# Nanobody design against a DUF2470 domain-containing protein

The chemical problem at this site on the target, a DUF2470 domain-containing protein from Actinomycetes, was how to grip a surface with few large side chains. A glycine-rich turn offered mostly backbone, and the neighbouring strands offered small hydrophobic groups with scattered charges. All structures and effects described here came from computation, not from experiment.

Target sequence: MTGRPHRTAPDDAGHPSDADPGKPLDADAGQPFDADTVHAVCRHMNADHADDSLLICRTLGGCPDATRARATGLDADGMDFAVAVAGIEVPVRIPFARRISERAEIRQEVVRMYEQACDALGVPPRSAERNSRSRPGLK

Starting nanobody: EVQLVESGGGLVQAGGSLRLFCAASGFTVSNGLFAWLRQAPGKRREWVALINSLDQTYYADSVKDRFTISRDNAKNTVSLQMNSLKPEDTAIYFCARLSRGDKALWGQGTQVTVSS

Backbone model:
Amino acid sequence: MTGRPHRTAPDDAGHPSDADPGKPLDADAGQPFDADTVHAVCRHMNADHADDSLLICRTLGGCPDATRARATGLDADGMDFAVAVAGIEVPVRIPFARRISERAEIRQEVVRMYEQACDALGVPPRSAERNSRSRPGLK
Amino acid sequence: EVQLVESGGGLVQAGGSLRLFCAASGFTVSNGLFAWLRQAPGKRREWVALINSLDQTYYADSVKDRFTISRDNAKNTVSLQMNSLKPEDTAIYFCARLSRGDKALWGQGTQVTVSS
């Protein structure tokens, strides 16, 4: 991608894109997932994989005492959760191993995070997750 | 015997800075999940900043890039550096430890007043 990562990017006076690892996540930065995709992934996680989200947030999310975790969003660089700890809902963001651009990569990253959480807790991952071919939200 | 005590609040002009401290007694701040919350008059308490057991930090959008939460294990404190203060930041600021169980451990709060 040597040419022009954002040929149509706006001139963007006032964009607050300073903080971080050099990734340009502005509104025009080529966010690869539209709102419908983000909502569908979060709904699937919350309906069918809430326990996985909790394990991920307890380990990779640094909230070992969390009692619930709800997926609230994602972008090319990570997934966001709202996590209940001690009766208070707090944010957690789990970065992906690398910036992604394809829907299939979301599922790969969720599986990776789940497997890492299982490893950190010393529990075996579900065999159905490893054997699944194509599931509506997650692998 | 186990408690959190906030300090460092006060009156400051808009654009100014304050640093709040949250001192823990009876337990250590290392590896703990700590949050700063604030409550303006007539409003619900809202979270402001969080530092988790991996030292990852999170901020409410209204304070992002202006506030910094940090942990000092040697002094057994959690602090909140508040820069570029606005009148909308006026509130009682509370430190909380969020741990196993149903209840957070709260401090008594410290008042921050930002005048225009």

Residues are numbered sequentially along each chain, not by an antibody scheme, and belong to the nanobody unless marked as the target's. Initially, CDR2 lay against target G61, G62 and V90 to R93, CDR1 against target C63 and V85, and CDR3 against target D65, V85 and A86. Framework residues W47 and W106 covered target P91 and I88. Each trial was compared with the baseline, the best design up to that point.

Trial 1. S53G/R100G/K103P ranked far worse than the starting design and was dropped. In CDR2, S53 had hydrogen-bonded to the backbone of target G62. In CDR3, R100 had formed a salt bridge with target D65, while K103 only grazed target A86. No reliable pose emerged, and the three substitutions could not be judged separately.

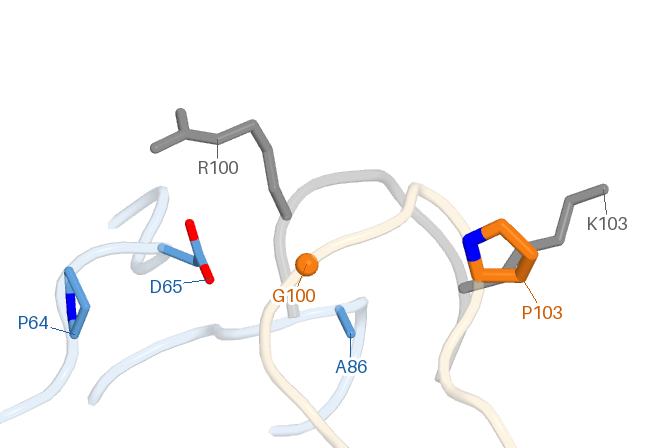
R100G/K103P overlaid on the earlier pose near target P64, D65 and A86, with old side chains gray, new ones orange and target residues blue. Each close-up shows one of several predicted models, with close polar atoms joined by dashes; some don't hold up in repeat predictions, and the text doesn't count them.

Trial 2. L54Y ranked far lower, leaving the baseline unchanged. L54 in CDR2 had rested on target G62, whereas the tyrosine variant could not be placed with confidence. A long, rigid ring may have fitted poorly against this turn.

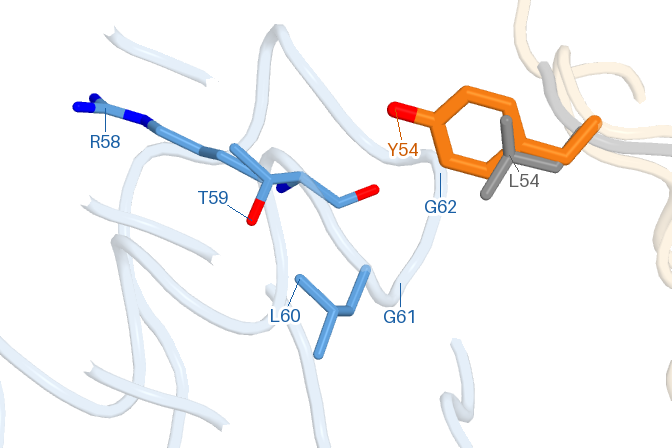
L54Y overlaid on the earlier pose beside target R58 to G62.

Trial 3. With Y58R/R100I, predicted affinity was far lower, and the pair was discarded. Y58 in CDR2 had lain along target P91, V92 and R93 and hydrogen-bonded to the backbone of the last. The variant had no dependable pose. Arginine would replace that flat ring with a positive charge near target R93, although isoleucine also removed the salt bridge to target D65.

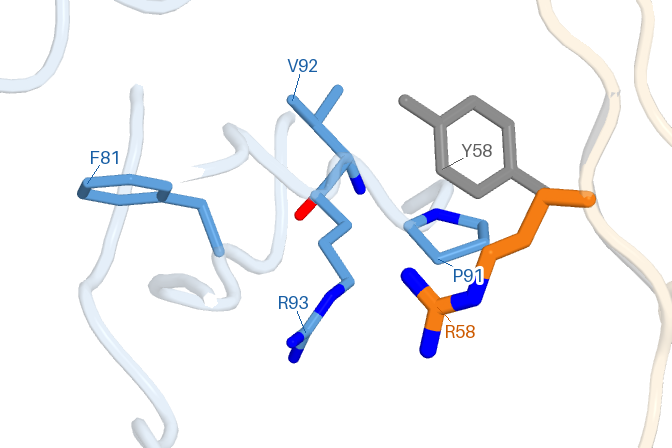
Y58R overlaid on the earlier pose near target F81, P91, V92 and R93.

Trial 4. N31G ranked better and became the baseline. Neither residue at this CDR1 position made steady contact with the target, and R100 lost its backbone hydrogen bond to target D65. The contacts did not explain the gain; glycine may have eased the loop's conformation.

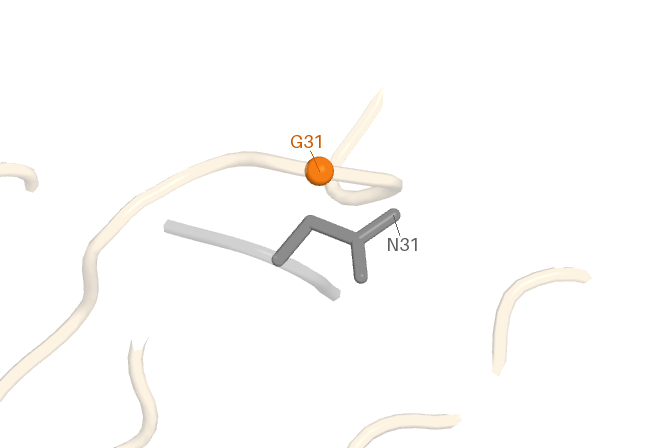
N31G, with no target residue close enough to draw.

Trial 5. S53G ranked far worse and was not kept. Serine had made two hydrogen bonds to target G62, one through its own backbone, and no credible pose remained without it. Glycine could in principle keep the backbone bond, so added flexibility or lost side-chain contact was the likelier cause.

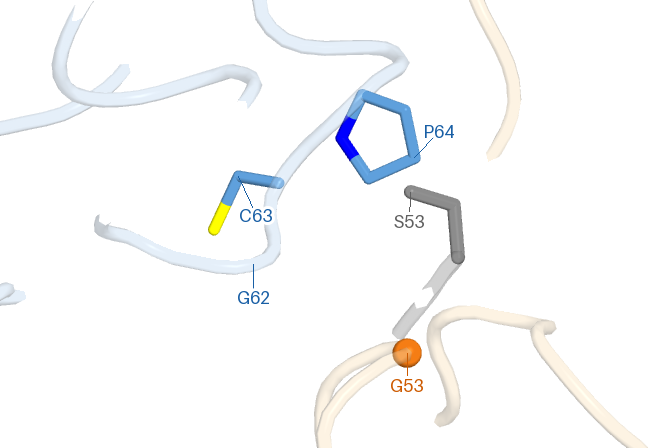
S53G beside target G62, C63 and P64.

Trial 6. S53A/T57I ranked higher, and both substitutions were carried forward. A53 kept the backbone-to-backbone bond with target G62 and packed against target G62 and P64, while R100 regained its backbone bond to target D65. Position 57 in CDR2 made no steady contact before or after. Together with trial 5, this suggested that position 53 needed a small side chain but not a hydroxyl.

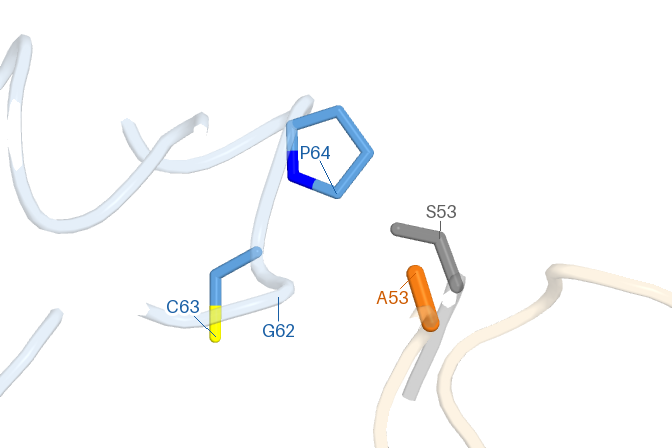
S53A beside target G62, C63 and P64.

Trial 7. L50F/R100P gave higher predicted affinity and formed the next baseline. In a shifted pose, F50 in CDR2 reached target C63 as well as V90, which leucine had already covered. P100 only brushed target D65, so the salt bridge appeared dispensable. Wider hydrophobic contact or a stiffer CDR3 could have accounted for the gain.

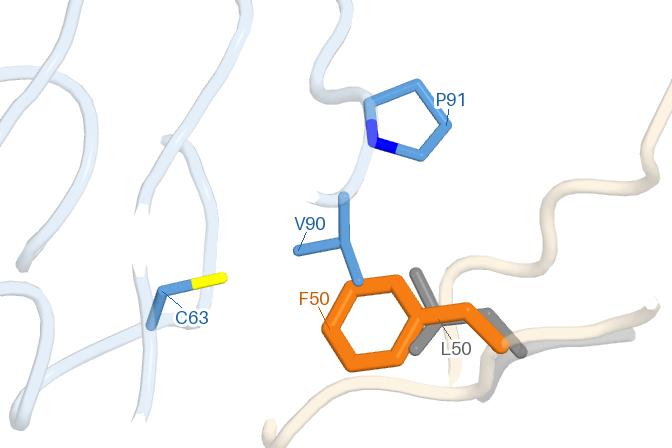
L50F near target C63, V90 and P91.

Trial 8. Q56V/S99G ranked about the same, so the baseline stayed. Valine lost the faint contact that Q56 in CDR2 had with target L60 to G62. As the pose shifted, position 99 in CDR3 exchanged a light touch on target V85 for equally light ones on target D65 and A86. Both positions seemed peripheral.

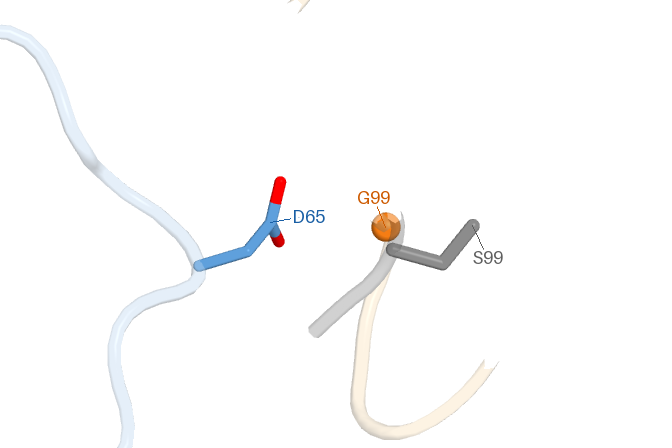
S99G near target D65, with the old binder overlaid on the new pose.

Trial 9. G32E/F50L left the ranking essentially unchanged and was not adopted. Position 32 in CDR1 had no steady contact as either residue. Leucine at 50 kept target V90 but lost target C63. Unless E32 compensated, the phenylalanine ring was worth little by itself.

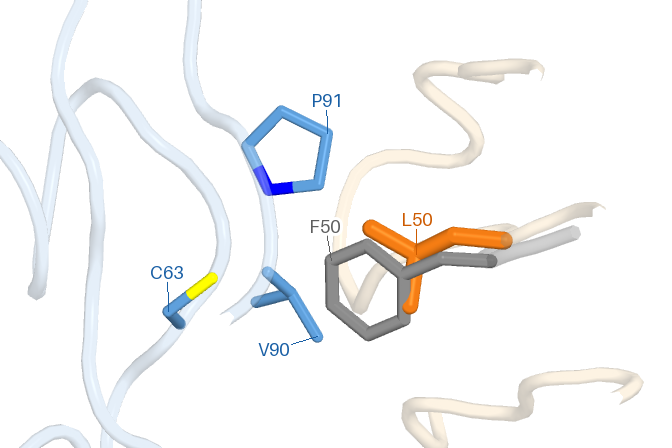
F50L near target C63, V90 and P91.

Trial 10. G32E/L33M/S99G ranked better and replaced the baseline. M33 in CDR1 kept leucine's contacts with target C63 and V85 and added target P64 and D65. E32 still made no steady contact, and G99 only a faint one. The pose shifted: framework L37 took over target I88 from L98, which settled on target A86, and W47 gained a hydrogen bond to the backbone of target E89. The longer, flexible methionine was the likeliest contributor, since the other two substitutions had appeared in neutral trials, but it was never tested alone.

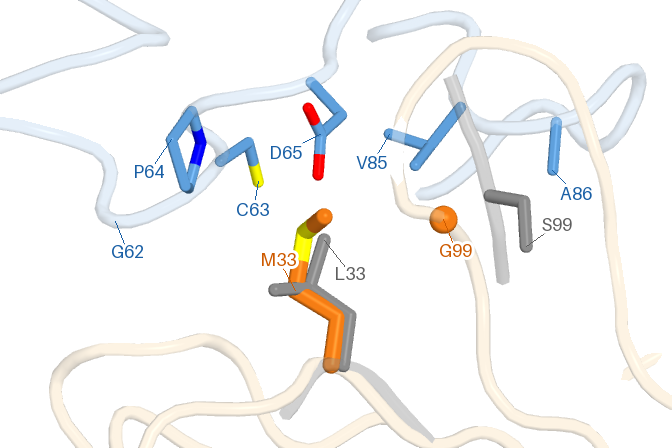
L33M/S99G near target G62 to D65, V85 and A86.

Trial 11. Predicted affinity was far lower for N52Y/L98I/A104M, which was rejected. Y52 in CDR2 traded asparagine's hydrogen bond to the backbone of target G61 for one to target P91, and packed more widely. In CDR3, I98 kept target V85 but lost A86, while M104 packed on target A86 and I88. The pose moved, pulling M33 off target P64 and D65 and L37 off target I88. The added bulk apparently displaced more useful contacts than it supplied.

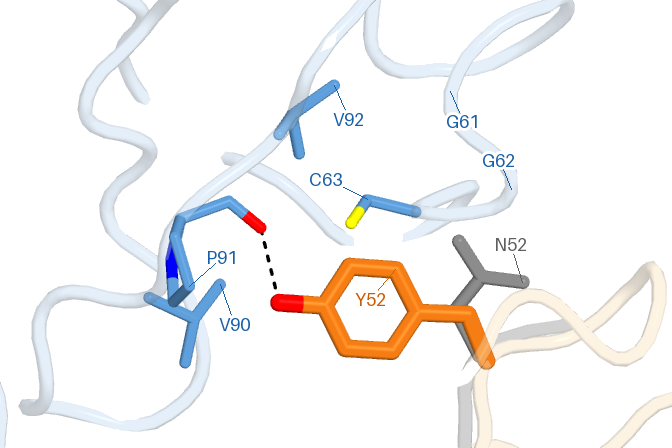
N52Y near target G61 to C63 and V90 to V92, with the old binder overlaid on the new pose.

Trial 12. F50L/L54I/Y58W ranked far lower and was set aside. I54 still lay on target G62, but L50 and W58 merely grazed target P91, and the hydrogen bond to target R93 disappeared. In the altered pose, M33 and W47 picked up target V90, while M33 lost target P64 and D65 and L37 lost target I88. Since F50L had been tolerated in trial 9, the bulkier tryptophan was a plausible cause, though L54I could have contributed.

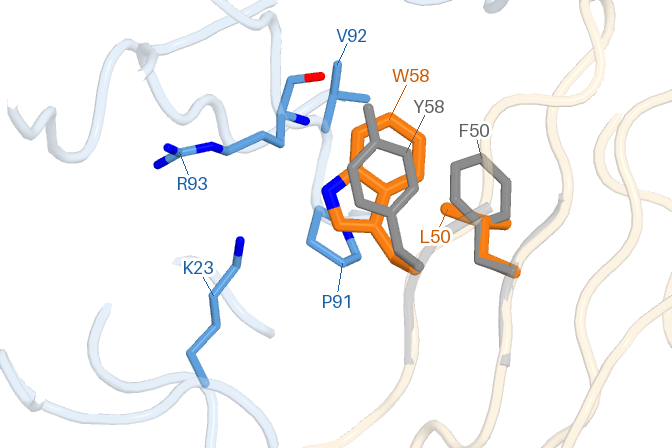
Y58W/F50L near target K23 and P91 to R93, with the old binder overlaid on the new pose.

Trial 13. Y58D/D102E ranked far worse, and the baseline held. D58 retained only target P91, losing target V92 and R93, and W47 lost its bond to target E89. E102 in CDR3 packed on target T67, which aspartate had only brushed. A short carboxylate probably could not span the strand as tyrosine had.

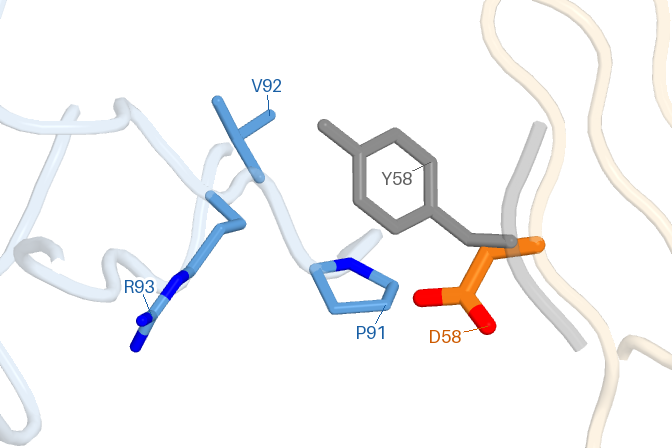
Y58D beside target P91, V92 and R93.

Trial 14. For F50Y/L54V/L98N, predicted affinity was far lower, and nothing was carried forward. No trustworthy pose was found. The substitutions put polar groups where F50 had covered target C63 and V90 and L98 had covered target V85 and A86, and shortened the side chain on target G62. Any of these could have been costly.

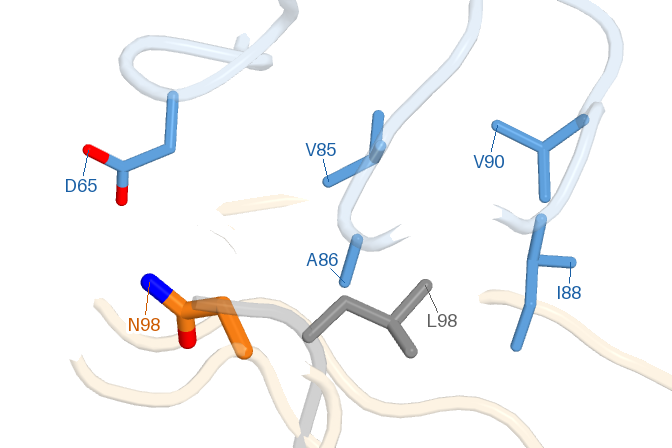
L98N overlaid on the earlier pose near target D65, V85, A86, I88 and V90.

Trial 15. L54V/Y58K/D102E ranked far lower and was also discarded. Its pose was too uncertain to read. Lysine removed the ring along target P91 to R93 and brought a like charge near target R93, but the changes at 54, against target G62, and at the peripheral 102 prevented singling it out.

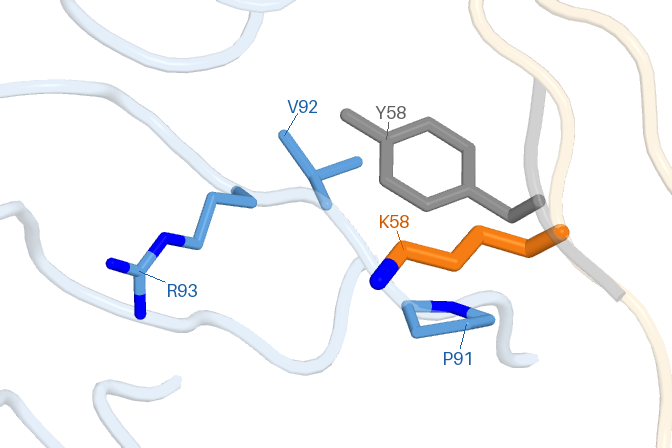
Y58K beside target P91, V92 and R93.

The best design came from trial 10 and carried N31G/G32E/L33M/L50F/S53A/T57I/S99G/R100P. It ranked far better than the start, and its interface was predicted with confidence.

Final nanobody: EVQLVESGGGLVQAGGSLRLFCAASGFTVSGEMFAWLRQAPGKRREWVAFINALDQIYYADSVKDRFTISRDNAKNTVSLQMNSLKPEDTAIYFCARLGPGDKALWGQGTQVTVSS

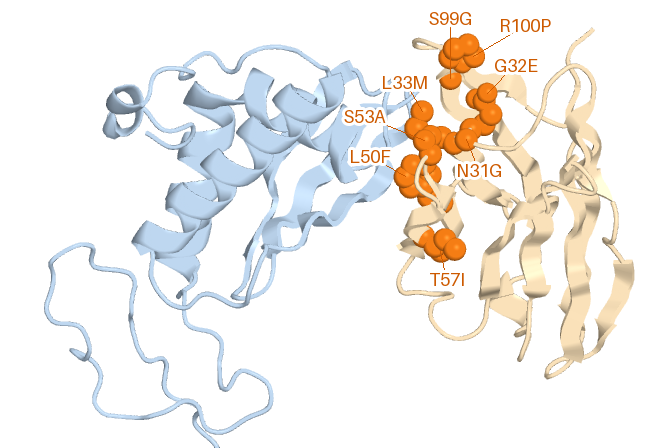
The final complex, with the target pale blue, the binder pale orange and side chains that differ from the start as orange spheres.

The predictions favored a binder that hydrogen-bonded to the target's backbone and covered its small hydrophobic groups. At the target's G61 to P64 turn, this meant a compact polar N52, a small non-glycine residue at 53 and leucine at 54. Along target P91 to R93 it meant Y58: every replacement ranked far worse, though none was tested alone. M33, F50 or L50, and L98 supplied nonpolar cover for target C63, V85, A86 and V90, while framework L37, W47 and W106 held target I88, E89 and P91. Target D65 was met by M33 and the backbone of G101, with no apparent need for a salt bridge. The predictions disfavored glycine at 53 and tyrosine at 54 most clearly and, on evidence from combined substitutions, bulk at 52, charge or tryptophan at 58, and polar groups over the hydrophobic patch.